The target is a DUF6362 domain-containing protein from Pseudomonadota, and the sequence shown may be a single domain of it. Its site spans the N-terminal helix, a loop later in the chain and parts of neighbouring helices. The binder was an antibody Fv. All structures and changes in binding described here were computed, and none was measured.

Target: MTAEDLISRLEAAGATLLALPSHGYSTQLRTMKFDVVHTALEAYGWQSTMVRPAMPSAADISRMDEVFGWLTIIPETKYVLRRILGARALVHPITGRHLFPWRRIATMLGADHKSIQRWHTQGIELVLQGINERR

Starting design: VH: EVQLVESGGGLVQPGRSLRLSCTTSGFTFSRYAISWFRQAPGKGLEWVGFIRRKVLKSTAEYAAFVKGRFTISRDDSRSIAYLQMTSLKPEDTAVYYCSRDSYTDPDDDYWGQGTLVTVSS VL: DILMTQTPLSLSVTPGQPASISCKSSQSLDIPGGDTYLYWYLQKPGQSPQLLIYEVSKRASGVPERFSGSGSGTDFTLKIRRVEAEDVGVYYCMQDTLIPPTFGQGTKVEIK

Co-folded model of the target and the binder:
Amino acid sequence: MTAEDLISRLEAAGATLLALPSHGYSTQLRTMKFDVVHTALEAYGWQSTMVRPAMPSAADISRMDEVFGWLTIIPETKYVLRRILGARALVHPITGRHLFPWRRIATMLGADHKSIQRWHTQGIELVLQGINERR
Amino acid sequence: EVQLVESGGGLVQPGRSLRLSCTTSGFTFSRYAISWFRQAPGKGLEWVGFIRRKVLKSTAEYAAFVKGRFTISRDDSRSIAYLQMTSLKPEDTAVYYCSRDSYTDPDDDYWGQGTLVTVSS
Amino acid sequence: DILMTQTPLSLSVTPGQPASISCKSSQSLDIPGGDTYLYWYLQKPGQSPQLLIYEVSKRASGVPERFSGSGSGTDFTLKIRRVEAEDVGVYYCMQDTLIPPTFGQGTKVEIK
């Protein structure tokens, strides 16, 4: 699996998560201390738009749960990398926008946005290495 | 360097078809949505439609005035987006632009130079 | 569709003087907990549109500090503190909060 493949799977998982009703979260994502879940609920629950994404399939949900489960490969001592990967995975299922652009994550973490990009790369590499070791 | 180049414009009679191409380079094409805009001579900008990136199944959306007549597609292996126009009308005369909207960084908005389509008998 | 209304449609300015362009949307562009996708573009004569301002008030890379954007809800403003000769062209506001994206009619800025 390449880094590009992993990033694409993470984004598909994030789009699936955002397409679910607010009470259908992944168990693995619920155990992470992310404000992104609250923000996603606000984006869907507070808008008066009539447009809603198609309901994800059971297969989509299973892939989402597996992919988000891979974030636990990143050790708790590097928890900030989990936050960055999780936030970047959140892709709006209709517009395709990242809910958290690099500069927003940088503001949230008090860091430079180029550092956020480098840390994202490091997190992806850790997950890839862990996937290969589990297999 | 990010680059988008439109091609395929020209003079065409009403009722005919034309395919525009948006040839891109300098970025990972499959990770970006591609939008089409147009501008009639001496007029303002109009959104024509867009095609979502691969992770969102490359689905397309269209403006009401072109729905049913225009089709947007993409070939991620060649980094090209297409605008297939059918049943062309004189009102479709415009410069057509393709644009990459960046979902990674909002200040990375890039436009091609445009291609002129003239629909006239 | 969200209608975007620009005023004025034409503006003739003495160099060094300020300019202000209004853009009003037919409905609120605010997203609770999210960004407002309100953009300002400049189209110089014979050129493609170029981004000046994104997300209401953020200047795109390389845009001079004399350009500023502000607003919320339905009312948005682009200001040019001191107009220069290179600022000539047509200015468009555009919303991309809801599909379809929609543009204002454009404001032509000319030098006296």

Numbering is sequential along each chain. Binder residues are marked VH or VL, and unmarked residues belong to the target. Each variant was made from the best design so far and compared with it.

VH Arg31Leu, in CDR-H1, was predicted to be helpful. The arginine had formed a salt bridge with Glu11, whereas the leucine lay against Ile7, suggesting that this part of the helix suits a hydrophobic partner. The binder also moved: VH Ser30 gained a hydrogen bond to Glu4, VH Asp105 reached Arg88 and Pro101, and VH Arg53 left Val91. The substitution was kept.

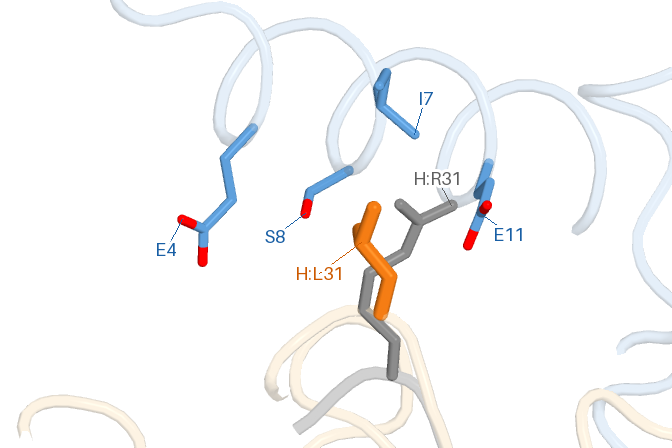
VH Arg31Leu beside Glu4, Ile7, Ser8 and Glu11, with the old side chain gray, the new one orange and target residues blue. Here and below, any dashes link polar atoms that lie close in one sampled model; the text counts only contacts that most of the models share.

VL Gly34Glu, in CDR-L1, left predicted binding about the same and was not kept. A glancing contact with Tyr44 gave way to a hydrogen bond with His92, while VH Tyr103 lost touch with Gly96. The gain and loss may have cancelled.

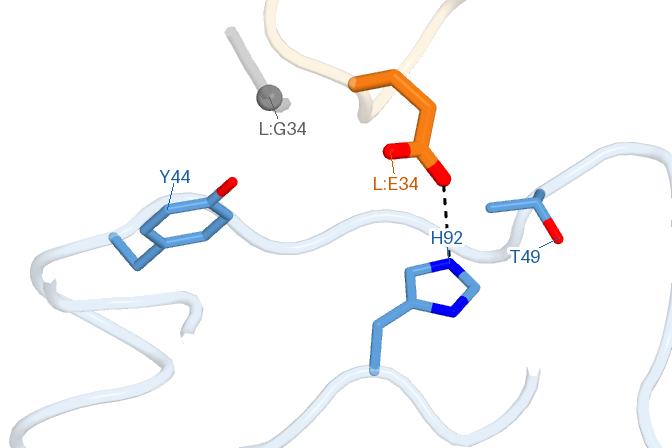
VL Gly34Glu with Tyr44, Thr49 and His92.

With VH Thr104Met, in CDR-H3, the modelled interaction got weaker. Threonine had only grazed His98 and Pro101. Methionine lay against Gly96 and Arg97, but the binder shifted, separating VH Tyr103 from Gly96 and breaking the hydrogen bond from VL Ser61 to Arg103. The longer side chain may have crowded its neighbours, and threonine stayed.

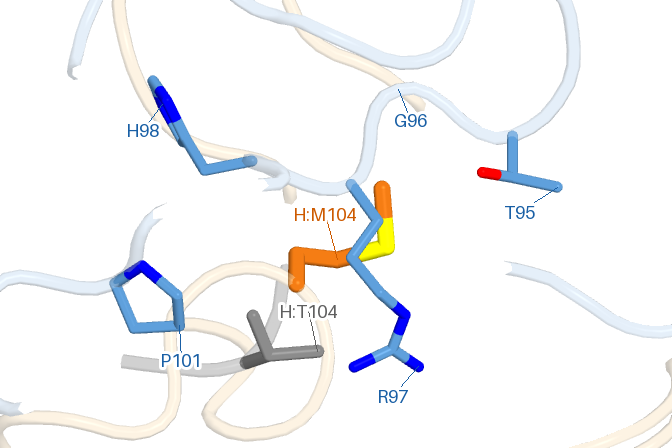
VH Thr104Met with Gly96, Arg97, His98 and Pro101.

VH Tyr103Arg, also in CDR-H3, ranked far better. Tyrosine had rested against Gly96 and Arg97. Arginine kept contact with Arg97, bonded to it through its own backbone, and hydrogen-bonded to the backbone of Thr95. As the binder resettled, VH Thr104 bonded to the His98 backbone and took over the Pro101 contact from VH Asp105. A closer polar fit to the loop apparently outweighed placing like charges together, and the arginine was carried forward.

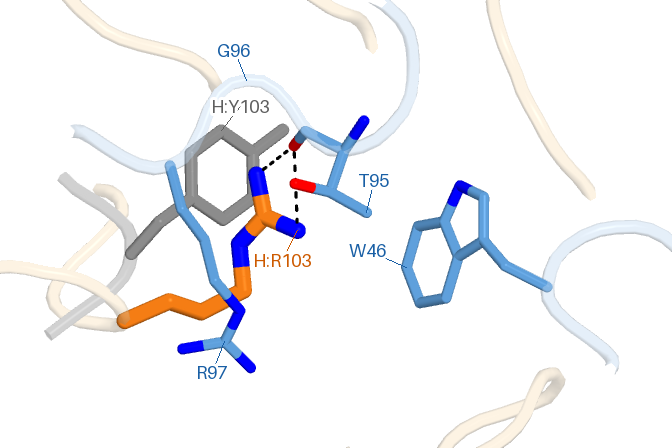
VH Tyr103Arg with Trp46, Thr95, Gly96 and Arg97, the old binder overlaid on the new pose.

Predicted binding was far weaker with VH Asp108Lys, in CDR-H3, and it was dropped. Neither residue made lasting contact with the target, yet the binder moved, VH Thr104 lost its His98 hydrogen bond and Pro101 contact, and VH Asp105 lost its bond to the Trp102 backbone. The effect seems indirect: reversing the charge may have disturbed CDR-H3 or been unfavourable near this arginine-rich surface.

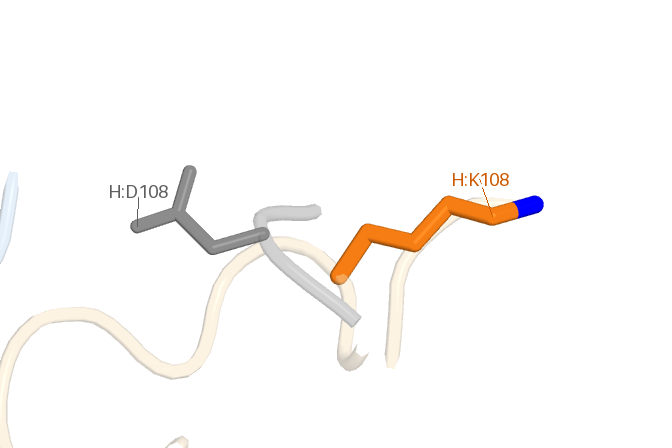
VH Asp108Lys, with no target residue close enough to draw.

VH Arg52Thr, in CDR-H2, was predicted to be very harmful. Arginine had hydrogen-bonded to the backbone of Ile94, which the much shorter threonine did not reach. The binder shifted, and VH Arg103 and VH Thr104 lost contacts along the same target loop. The arginine, which was retained, probably helped to position the binder there.

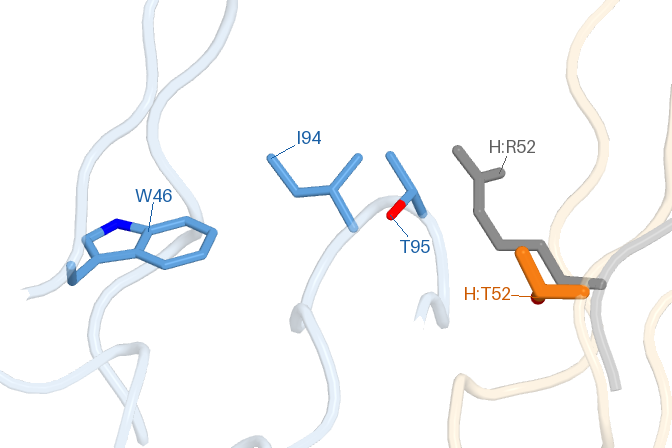
VH Arg52Thr with Trp46, Ile94 and Thr95.

VL Asp96Met, in CDR-L3, made the modelled interaction much weaker and was discarded. The backbone hydrogen bond to Arg97 survived, but the salt bridge to it did not. With the binder displaced, CDR-H3 lost its bonds to the Thr95 and His98 backbones, although VH Asp105 gained one to Trp102. A longer, nonpolar side chain probably fitted poorly beside the charged Arg97.

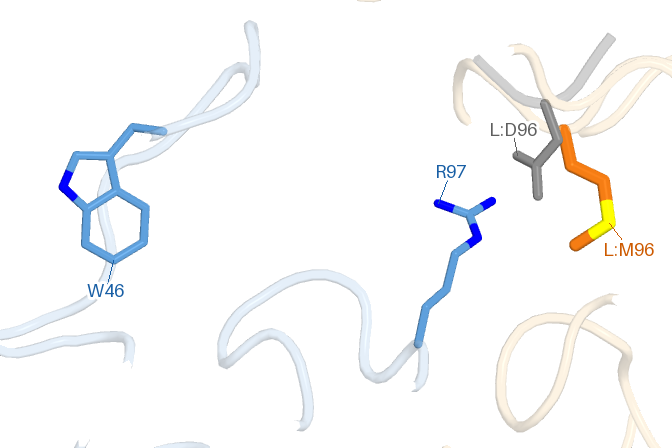
VL Asp96Met with Trp46 and Arg97.

Predicted binding was stronger with VH Val55Ala, in CDR-H2. Valine had touched Glu11 and Ala12, and alanine kept both while adding Ser8. The smaller side chain presumably let the loop sit more snugly against the helix. This variant became the best design so far.

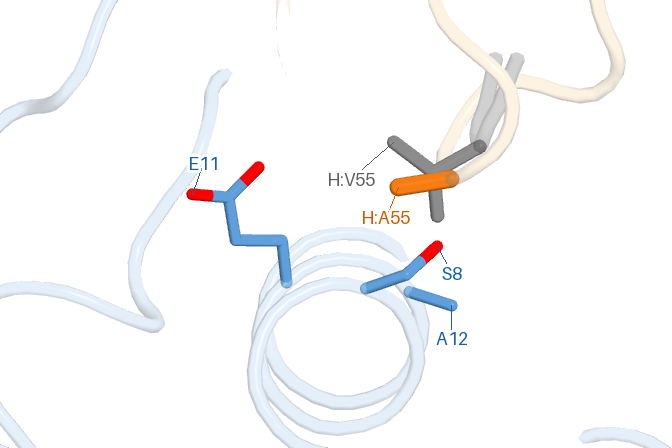
VH Val55Ala with Ser8, Glu11 and Ala12.

VH Leu31Lys, in CDR-H1, ranked worse, so leucine remained. Leucine had nestled against Glu4, Ile7 and Ser8, while lysine found no stable partner. The binder moved, VH Ala55 left Ala12, and CDR-H3 lost hydrogen bonds to Arg97 and His98. Together with the original arginine, this suggested that a long, positive side chain suits the position less than a hydrophobic one.

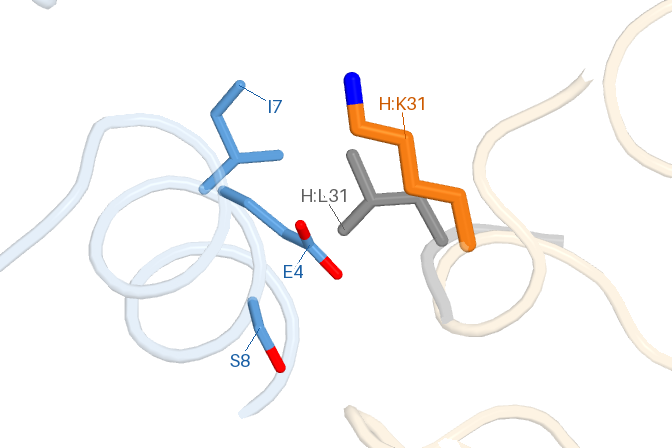
VH Leu31Lys with Glu4, Ile7 and Ser8.

VH Thr104Val, in CDR-H3, was predicted to be harmless, though no improvement, and was not kept. Threonine had bonded to the His98 backbone and touched Pro101. Valine, lacking the hydroxyl, only brushed Arg88, Gly96 and His98 as the binder shifted. Given the methionine result, compact size may matter more here than the hydrogen bond.

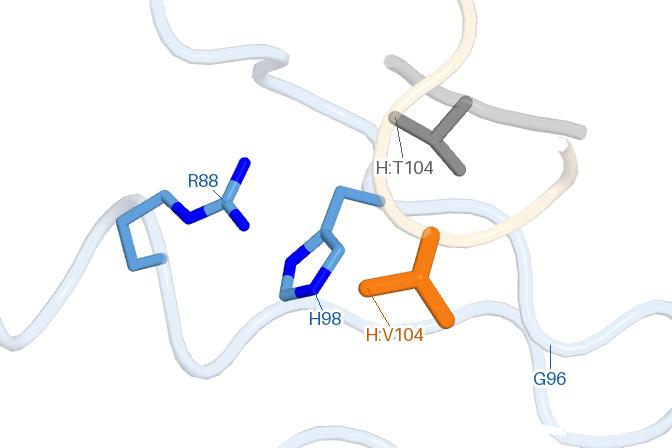
VH Thr104Val with Arg88, Gly96 and His98, the old binder overlaid on the new pose.

The modelled interaction was essentially unchanged by VL Ile31Val, in CDR-L1. Neither side chain engaged the target steadily, so trimming a methyl group had little to disturb. Isoleucine stayed.

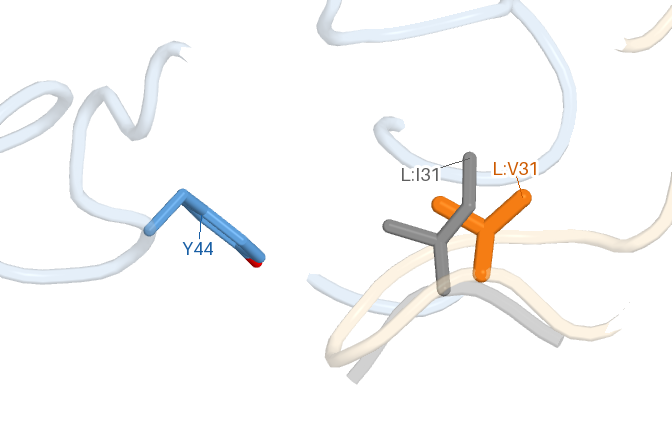
VL Ile31Val with Tyr44.

VH Asp105Ser, in CDR-H3, ranked about the same and was not adopted. Aspartate had formed a salt bridge with Arg88 and both touched Trp102 and bonded to its backbone. Serine did none of this, and the binder shifted, losing CDR-H3 hydrogen bonds to Thr95, Arg97 and His98. The contacts do not explain why this cost so little.

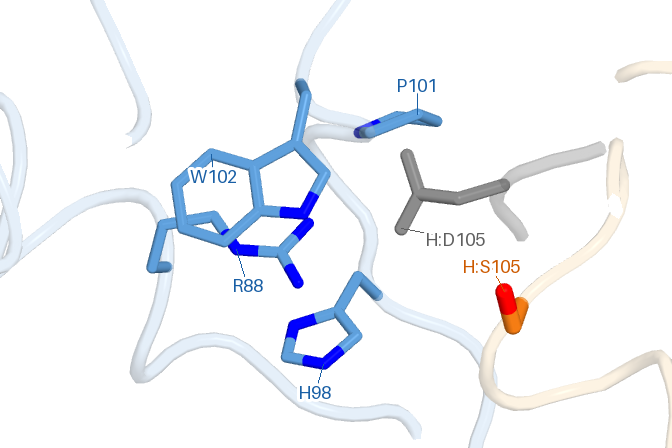
VH Asp105Ser with Arg88, His98, Pro101 and Trp102.

Predicted binding held level with VL Thr97Gln, in CDR-L3. Both residues stayed clear of the target, which probably accounts for the tolerance, and threonine was retained.

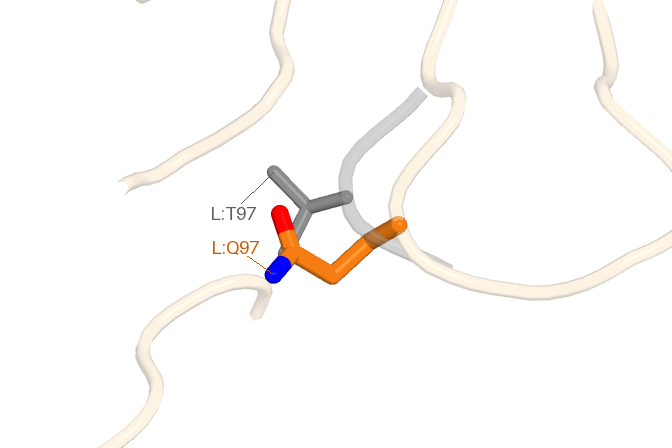
VL Thr97Gln, with no target residue near enough to show.

VL Asp96Asn, in CDR-L3, was predicted to be neutral and was not kept. Like methionine, asparagine preserved the backbone bond to Arg97 and gave up the salt bridge, and CDR-H3 again lost hydrogen bonds to the target loop. Those losses alone therefore could not explain the methionine result. The position appeared to need a small polar side chain more than a negative charge.

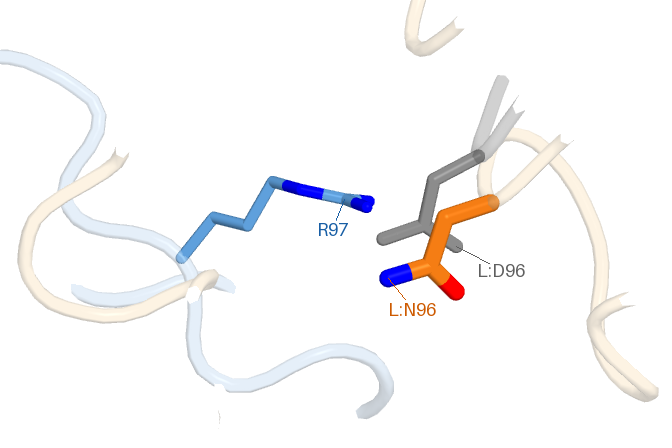
VL Asp96Asn with Arg97.

VH Ser102Ile, in CDR-H3, left the modelled interaction about as strong as before, and serine stayed. Neither residue held a target contact. The neighbouring VH Arg103 and VH Thr104 lost hydrogen bonds to Thr95, Arg97 and His98, a further sign that these bonds were not individually decisive.

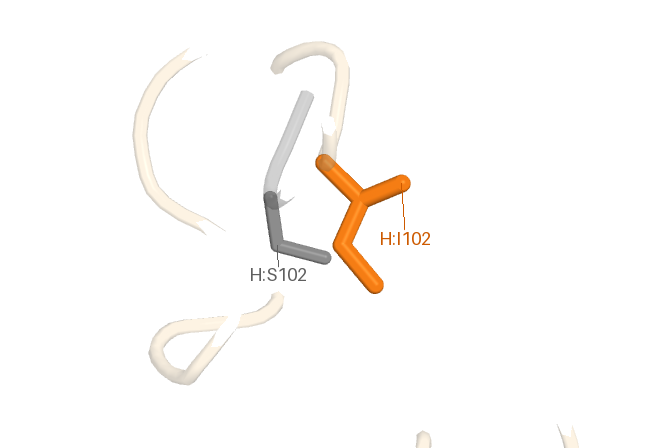
VH Ser102Ile, with no target residue within drawing range.

With VL Ile99Phe, in CDR-L3, predicted binding hardly changed. Isoleucine had skimmed Ser48, whereas phenylalanine rested against Trp46. VL Asp96 lost its backbone bond to Arg97, perhaps offsetting the aromatic contact. The substitution was not carried forward.

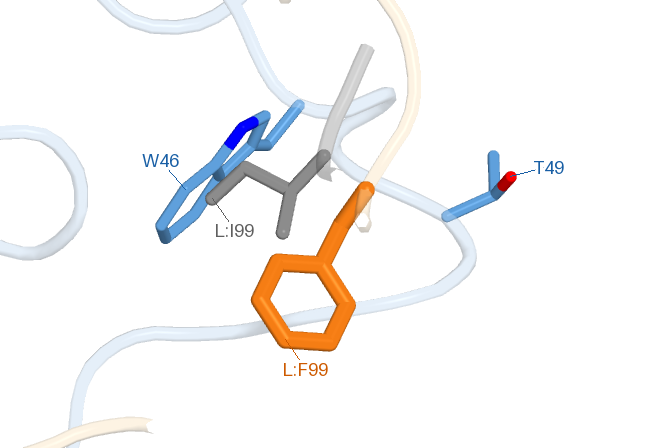
VL Ile99Phe with Trp46 and Thr49.

VL Ile31Asn, in CDR-L1, ranked level with the best design so far and was not kept. Isoleucine had no firm contact, and asparagine came only marginally into reach of Met50. As with valine, the position seemed too peripheral to matter.

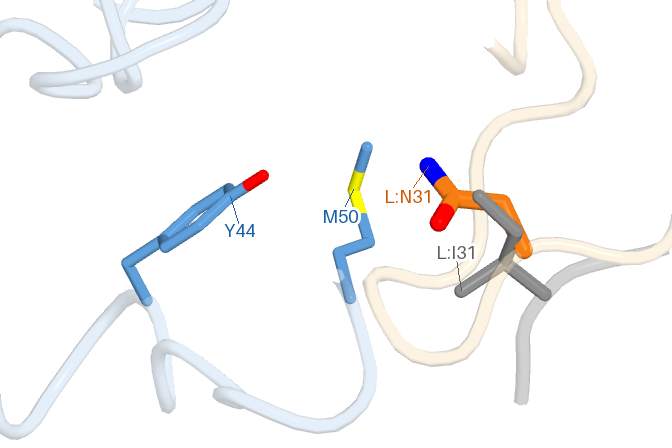
VL Ile31Asn with Tyr44 and Met50.

The best design overall carried VH Arg31Leu, VH Val55Ala and VH Tyr103Arg. It ranked far better than the start, and its interface was predicted with confidence.

Final design: VH: EVQLVESGGGLVQPGRSLRLSCTTSGFTFSLYAISWFRQAPGKGLEWVGFIRRKALKSTAEYAAFVKGRFTISRDDSRSIAYLQMTSLKPEDTAVYYCSRDSRTDPDDDYWGQGTLVTVSS VL: DILMTQTPLSLSVTPGQPASISCKSSQSLDIPGGDTYLYWYLQKPGQSPQLLIYEVSKRASGVPERFSGSGSGTDFTLKIRRVEAEDVGVYYCMQDTLIPPTFGQGTKVEIK

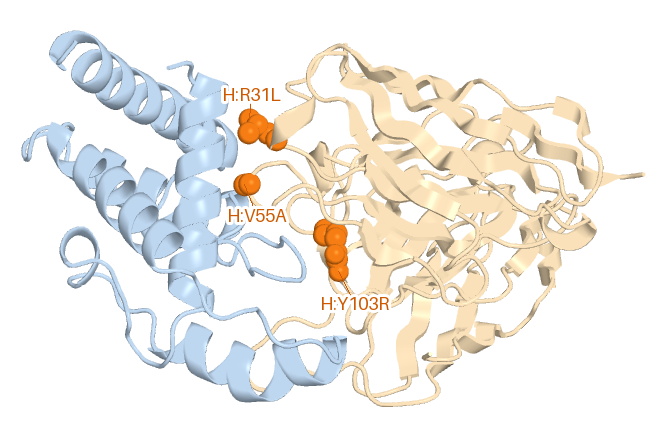
The whole final complex, with the target pale blue, the binder pale orange and side chains that differ from the start as orange spheres.

Against this target, the predictions favoured a binder that fitted both the N-terminal helix and the loop from Ile94 to His98. On the helix, they favoured hydrophobic leucine at VH 31 against Ile7 and small alanine at VH 55 against Ser8, Glu11 and Ala12. On the loop, they favoured arginines at VH 52 and VH 103, long enough to reach the target backbone, a compact residue at VH 104, and aspartate or asparagine at VL 96 beside Arg97. VH Arg53 and VH Asp107 formed salt bridges with Glu11 and target Arg103, but were never varied.

The changes to avoid, by these predictions, were a long positive residue at VH 31, shortening VH 52 to threonine, methionine at VH 104 or VL 96, and charge reversal at VH 108, even though it made no steady contact. Salt bridges at VH 105 and VL 96 could each be given up at little predicted cost, and extra contacts from the light chain brought no predicted gain.